# Changing a minibinder against a DUF2513 protein

The target is a DUF2513 domain-containing protein from Bacteroidota.

Target sequence: MEDLEKKWEELILRLETVFEDELTLKSILFLIGVQELGQGIRDFDKEEKTYLLHIATCKLLIPFGYYKFKSVDEDGWPHFEEVKKLERLGAKSQKNLMKRAILRYFE

Starting binder sequence: NMEELIEEFKGMSKFELKHYTVRQLVALRRTTSEKRKKFLTEIIFEVLYNFLGLSEKKIKRVFDIWFN

Here is the predicted structure of the unmutated complex.
């Protein structure tokens, strides 16, 4: 709603003061994925970047009931189990859910 | 302690330092301990100024935006 977009814009402004770059939903997911992987920044290939977005999505949506943590593989990559199907939501609802989840993450 | 953290920062990339700073700013917004507030403020300033190279004006803007 209106409050969500205001809080989102405020969060973006705060994060941009530190990162000094324009931030998008996707770039914030990447930042979260790198942090949650715990390997620091390195050269990630295309497949790894895609999986980082997945890690961020899963981690963010655990409190909302969509995923649960399963395991960490021998290379240190976390794996998640789907509990509730995200695709039942339309694209706008998924985007708003991700904004709410990101706001919770930085709360 | 501060000295141990400063040694760790020397091994961190700018990306890692920025992420660390955001985590400390979040912690600072949450804490009610005056001792912890002082420590977090000092470490955030240290990282922003000495490791990320932000001017004092930019650092003031960081704190203004995050807390005002």
């Amino acid at each position: 709603m209106e409050d969500l977009e205001k809080k989102w814009e405020e969060l973006i402004l705060r994060l941009e003061t530190v990162f000094e770059d324009e931030l998008t939903l996707k770039s914030i997911l990447f930042l979260i994925g790198v942090q949650e992987l715990g390997q620091g920044i390195r050269d990630f290939d295309k497949e790894e970047k895609t999986y980082l977005l997945h890690i961020a999505t899963c981690k963010l949506l655990i409190p909302f009931g969509y995923y649960k943590f399963k395991s960490v593989d021998e290379d240190g990559w976390p794996h998640f189990e789907e509990v509730k199907k995200l695709e039942r939501l339309g694209a706008k609802s998924q985007k708003n859910l991700m904004k709410r989840a990101i706001l919770r993450y930085f709360e | 302690n501060m000295e141990e953290l400063i040694e760790e920062f020397k091994g961190m990339s700018k990306f890692e330092l920025k992420h660390y700073t955001v985590r400390q700013l979040v912690a600072l917004r949450r804490t009610t301990s005056e001792k912890r507030k002082k420590f977090l403020t000092e470490i955030i300033f240290e990282v922003l100024y000495n490791f990320l190279g932000l001017s004092e004006k930019k650092i003031k803007r960081v704190f203004d935006i995050w807390f005002n």

All structures and binding outcomes here are computational predictions, and none has been measured.

Trial 1. Changing the binder's Val22 to Tyr and Val26 to Trp, both on helix 2, is predicted to diminish binding sharply. Trp26 adds a hydrogen bond to the target's Phe106 backbone, but position 22 loses contact with target Val18, and polar links to target Gln35 and Glu20 change nearby. The two rings may be too bulky together, though their effects cannot be separated.

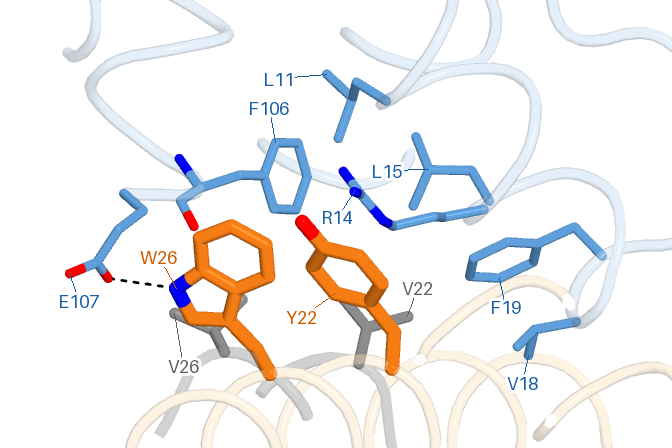
Val22 to Tyr and Val26 to Trp near target Leu15, Val18, Phe19 and Phe106, with old side chains gray, new ones orange and target residues blue. Each close-up shows one of several predicted models, with close polar atoms joined by dashes; the description keeps to bonds found in a majority of the models.

Trial 2. On binder helix 4, Lys58 to Leu is also predicted to diminish binding greatly. Lysine forms a salt bridge with the target's Glu20, while leucine finds no lasting partner. New contacts elsewhere do not compensate, which suggests that the charge pair matters.

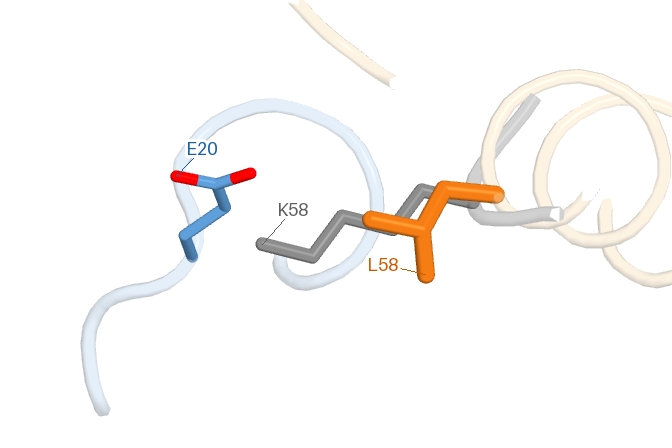
Lys58 to Leu beside target Glu20.

Trial 3. Arg23 to Leu on binder helix 2, with Leu54 to Met in a loop, leaves predicted binding about the same. Either residue at 23 only grazes target Gln35. Met54 settles against target Val18 and Glu20 with no evident benefit, and the starting design stays.

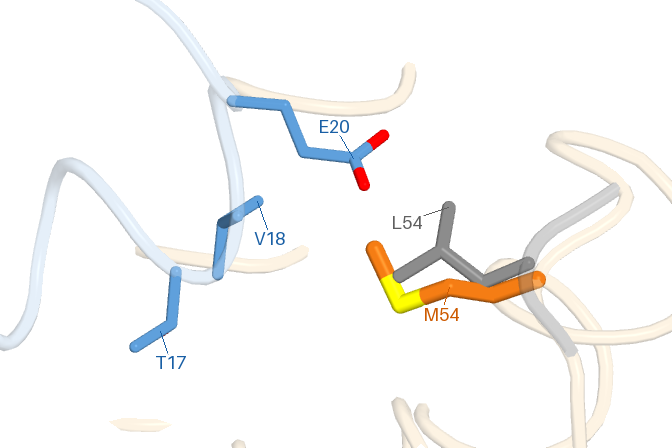
Leu54 to Met near target Thr17, Val18 and Glu20.

Trial 4. Lys18 to Gly, on binder helix 2, is predicted to diminish binding. Lysine lies against the target's Val18 and Phe19 and hydrogen-bonds to the Phe19 backbone. Glycine gives up nearly all of this, and its flexibility may also weaken the helix.

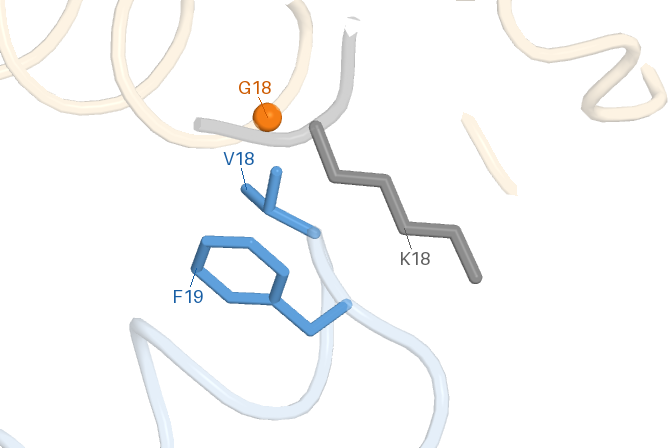
Lys18 to Gly beside target Val18 and Phe19.

Trial 5. Together, His19 to Val and Val22 to Met on binder helix 2 are predicted to diminish binding severely. Val19 touches target Phe19 but cannot replace histidine's hydrogen bonds to target Gln35 and the Leu31 backbone. Met22 loses touch with target Val18 and Phe19. Either loss could be responsible.

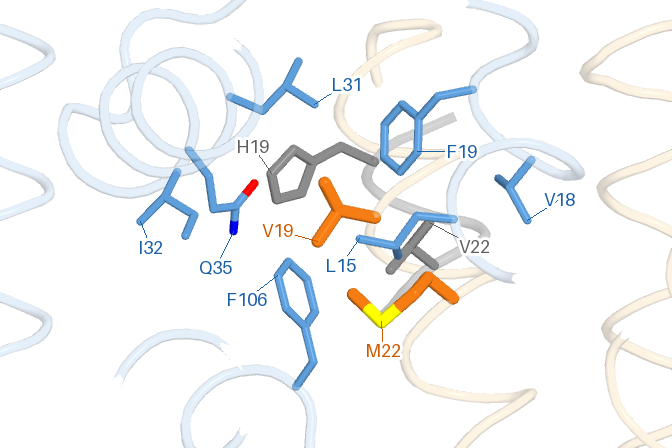
His19 to Val and Val22 to Met near target Val18, Phe19, Leu31 and Gln35.

Trial 6. The binder change Arg23 to Trp is predicted to boost binding. Where arginine only brushes Gln35, tryptophan rests against the target's Leu31, Ile32, Gln35, Tyr105 and Phe106. Covering this largely hydrophobic patch probably outweighs the losses nearby, including the hydrogen bond from binder His19 to target Gln35. Trp23 is carried forward in the best design so far.

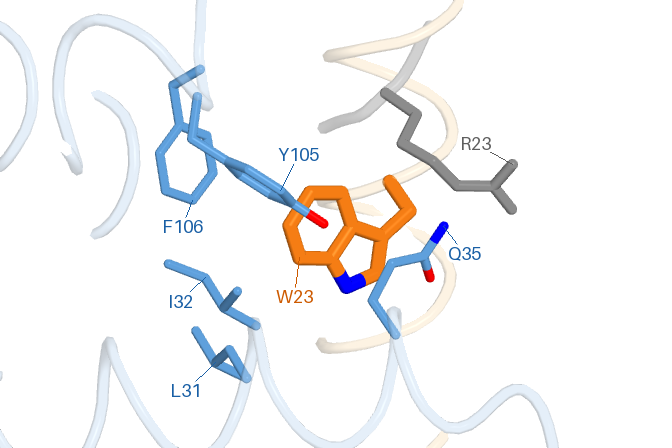
Arg23 to Trp among target Leu31, Ile32, Gln35, Tyr105 and Phe106.

Trial 7. Pairing Trp23 to Val with Val26 to Trp in the binder is predicted to diminish binding steeply. Trp26 reaches the target's Tyr105 and Phe106, but Val23 leaves Leu31 and Ile32 behind and hardly meets Gln35. A tryptophan one helical turn along seems a poor substitute.

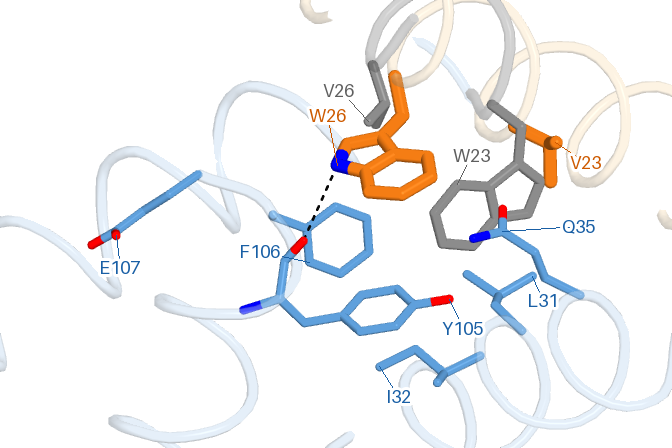
Trp23 to Val and Val26 to Trp near target Leu31, Ile32, Gln35, Tyr105 and Phe106.

Trial 8. With Arg30 to Glu on binder helix 2, predicted binding is greatly diminished. Arginine donates hydrogen bonds to the backbone of target Tyr105 and Glu107. Glutamate cannot do so, and its negative charge may be repelled by Glu107.

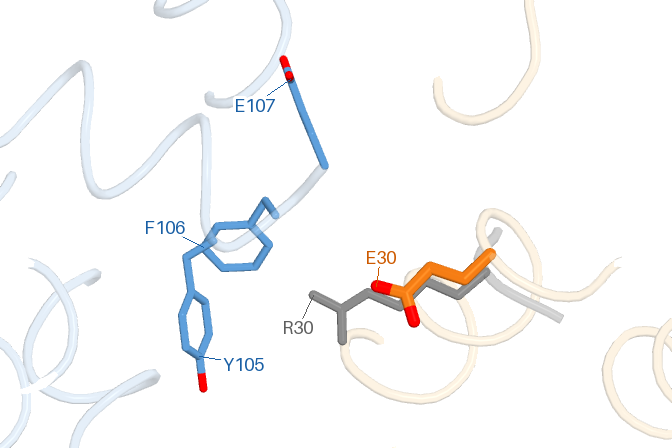
Arg30 to Glu beside target Tyr105, Phe106 and Glu107.

Trial 9. Lys18 to Tyr, with Ile65 to Lys on binder helix 4, is predicted to diminish binding by a wide margin. Tyr18 keeps its target neighbors but loses the hydrogen bond to the Phe19 backbone. Lys65 still meets target Leu13, Arg14 and Thr17, but brings a positive charge near that arginine. Both changes may carry a cost.

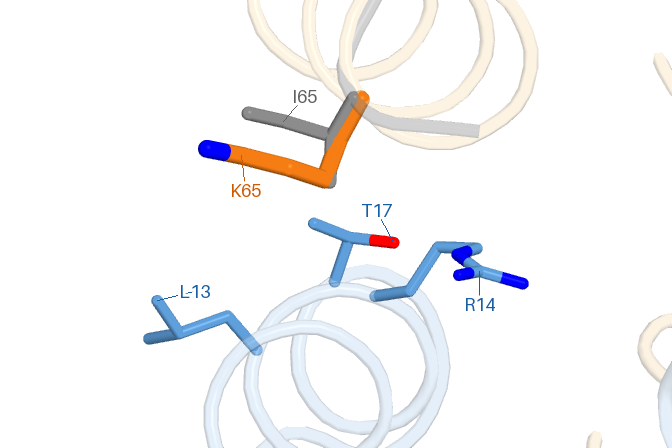
Ile65 to Lys near target Leu13, Arg14 and Thr17.

Trial 10. Changing the binder's Arg30 to Leu is predicted to diminish binding sharply. The hydrogen bonds to the target's Tyr105 and Glu107 backbone disappear again. Since a neutral replacement also fares poorly, losing arginine's contacts probably matters even without charge repulsion.

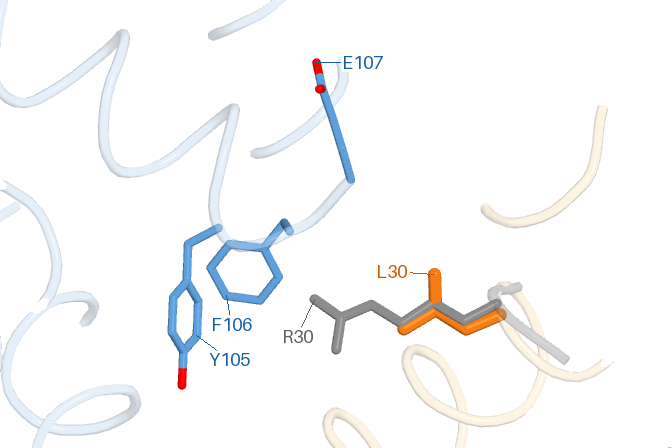
Arg30 to Leu beside target Tyr105, Phe106 and Glu107.

Trial 11. Glu16 to Gln and His19 to Tyr, on binder helix 2, are together predicted to boost binding. Gln16 adds a hydrogen bond to the target's Ile41 backbone. Tyr19 keeps contact with target Leu31, Val34 and Ile41, and trades a hydrogen bond to the Leu31 backbone for bonds to Gln35's backbone and side chain. Either change could supply the gain, and both are kept.

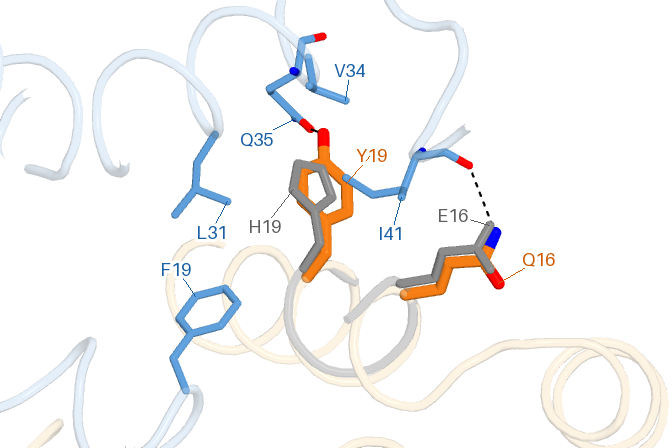
Glu16 to Gln and His19 to Tyr near target Leu31, Val34, Gln35 and Ile41.

Trial 12. Lys18 to Phe in the binder is predicted to diminish binding greatly. The contacts do not explain this: both residues meet target Val18 and Phe19, the ring also reaches Glu20, and binder Lys14 gains a salt bridge to that glutamate.

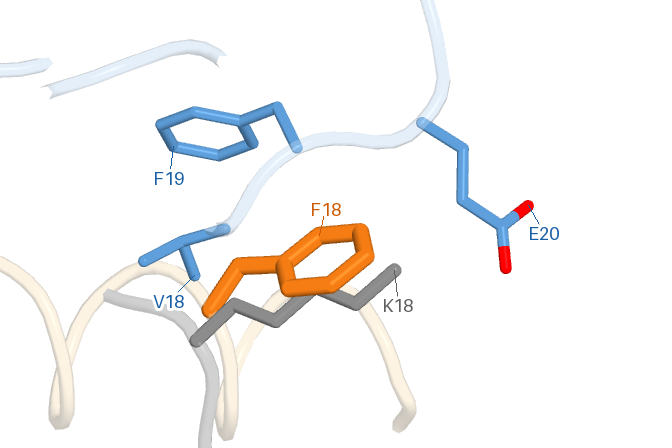
Lys18 to Phe beside target Val18, Phe19 and Glu20.

Trial 13. After the binder change Trp23 to Phe, predicted binding is essentially unchanged. The smaller ring keeps target Gln35 and Phe106 while letting go of Ile32 and Tyr105, so an aromatic ring reaching the first pair may be enough. The best design so far retains Trp23.

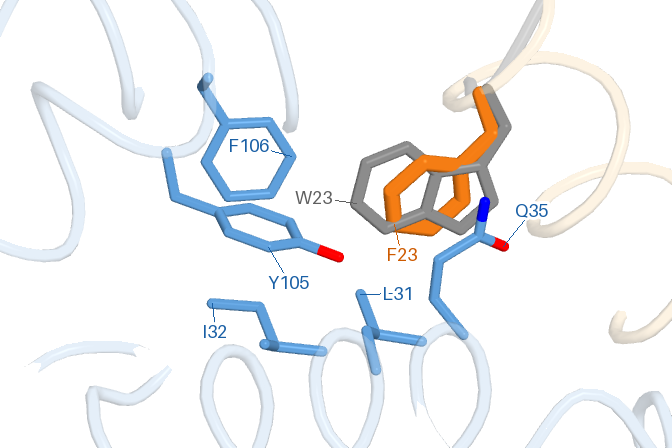
Trp23 to Phe among target Ile32, Gln35, Tyr105 and Phe106.

Trial 14. Changing binder Tyr19 to Asn is predicted to diminish binding. Asparagine still touches target Leu31, but loses Val34, Ile41 and the hydrogen bonds to Gln35. It is probably too short and polar to cover this surface.

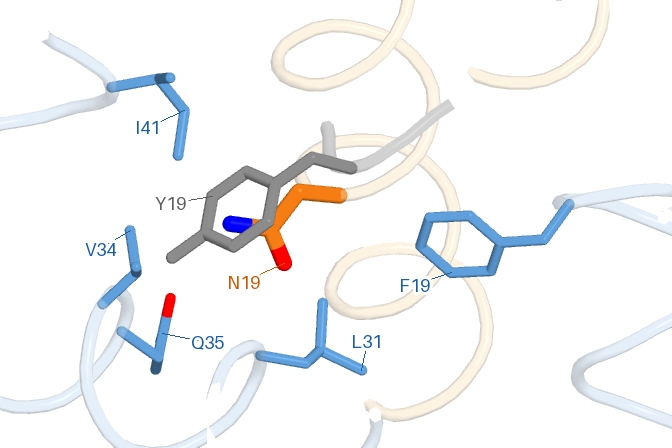
Tyr19 to Asn near target Leu31, Val34, Gln35 and Ile41.

Trial 15. Lys18 to Ile comes with Val62 to Ser on binder helix 4, and the pair is predicted to diminish binding. Ile18 keeps contact with target Val18 and Phe19, while Ser62 swaps packing against target Thr17 for a hydrogen bond. The cost could lie in the missing charge or the reduced packing.

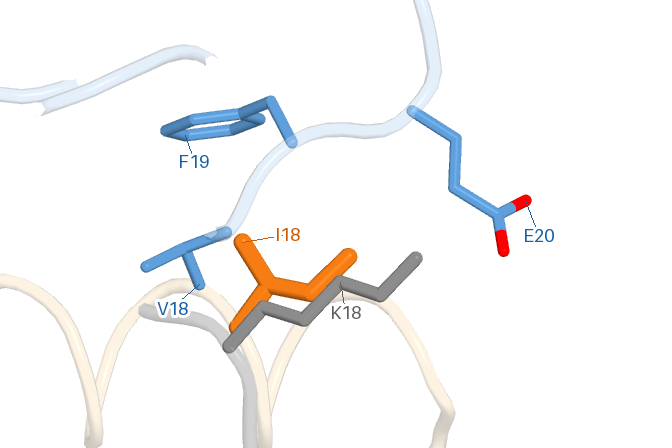
Lys18 to Ile beside target Val18, Phe19 and Glu20.

Trial 16. Gln16 to Asp and Tyr19 to Phe in the binder are predicted to diminish binding. Asp16 loses the hydrogen bond to the target's Ile41 backbone. The new ring at 19, lacking a hydroxyl, makes none to target Gln35 and also loses Ile41. Hydrogen-bond donors may be useful here, though neither change is tested alone.

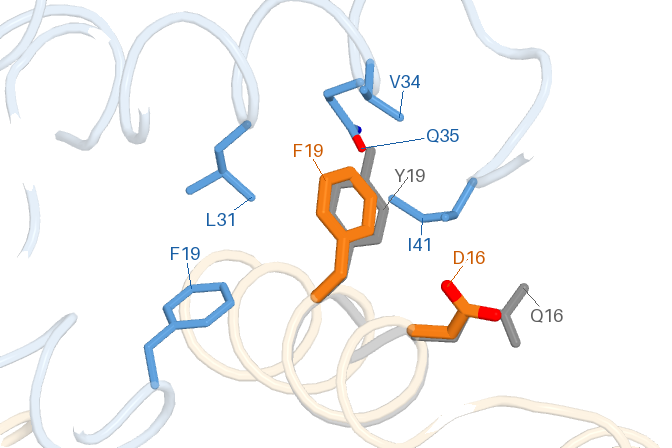
Gln16 to Asp and Tyr19 to Phe near target Leu31, Val34, Gln35 and Ile41.

Trial 17. Phe15 to Met on binder helix 2, with Leu54 to Arg in the loop, is predicted to boost binding. Met15 keeps the contacts with target Phe19 and Ile41. Whereas leucine scarcely reaches target Glu20, Arg54 forms a salt bridge with it and hydrogen-bonds to the backbone of Thr17 and Val18. These links are a plausible cause, though the changes are not separated, and the gain comes despite binder Tyr19 losing its hydrogen bonds to target Gln35. Both changes are kept.

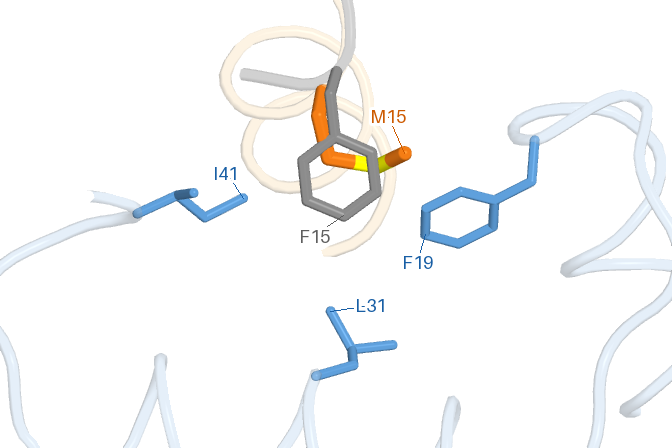
Phe15 to Met near target Phe19, Leu31 and Ile41.

Trial 18. Ile44 to Val on binder helix 3, with Val62 to Thr, makes little difference to predicted binding. Neither residue at 44 holds a contact with the target, and threonine, similar in shape to valine, still rests on target Thr17. Neither change is adopted.

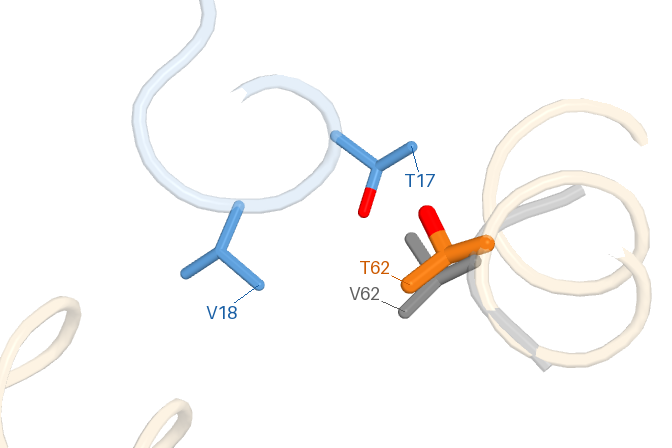
Val62 to Thr beside target Thr17 and Val18.

The best design overall comes from trial 17. It carries Phe15 to Met, Glu16 to Gln, His19 to Tyr, Arg23 to Trp and Leu54 to Arg, which together are predicted to boost binding greatly over the start.

Final binder sequence: NMEELIEEFKGMSKMQLKYYTVWQLVALRRTTSEKRKKFLTEIIFEVLYNFLGRSEKKIKRVFDIWFN

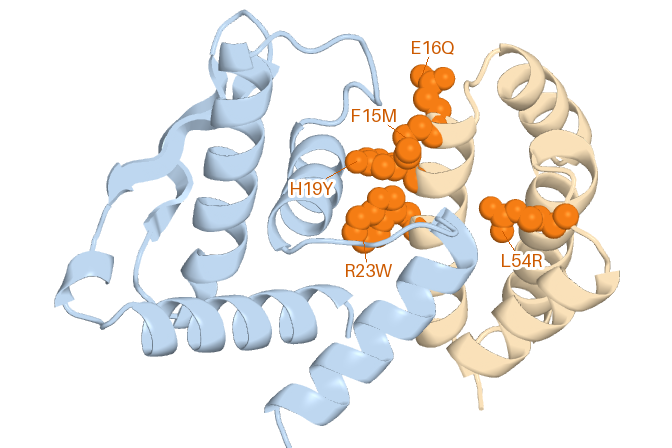
The final complex, with the target pale blue, the binder pale orange and side chains that differ from the start as orange spheres.

The predictions favor a binder whose helix 2 covers the target's hydrophobic surface with aromatic rings at two positions. Binder position 23 suits Trp or Phe against target Gln35 and Phe106. Position 19 suits Tyr against target Leu31, Val34 and Ile41, alongside binder Met15 and Gln16. Valines at binder positions 22 and 26 complete this face, and larger residues there fare poorly, though only paired changes test them. On binder helix 4, Val62, Ile65 and Trp66 cover the target's stretch from Leu13 to Thr17, with Thr tolerated at 62.

Around this core, the predictions favor long, positively charged binder side chains: Arg30 for the target's backbone at Tyr105 and Glu107, Arg54 and Lys58 for target Glu20, and Lys18 beside target Val18 and Phe19. They argue against replacing the charged residues at 18, 30 or 58, even when a substitute makes more contacts, and against a short side chain at 19.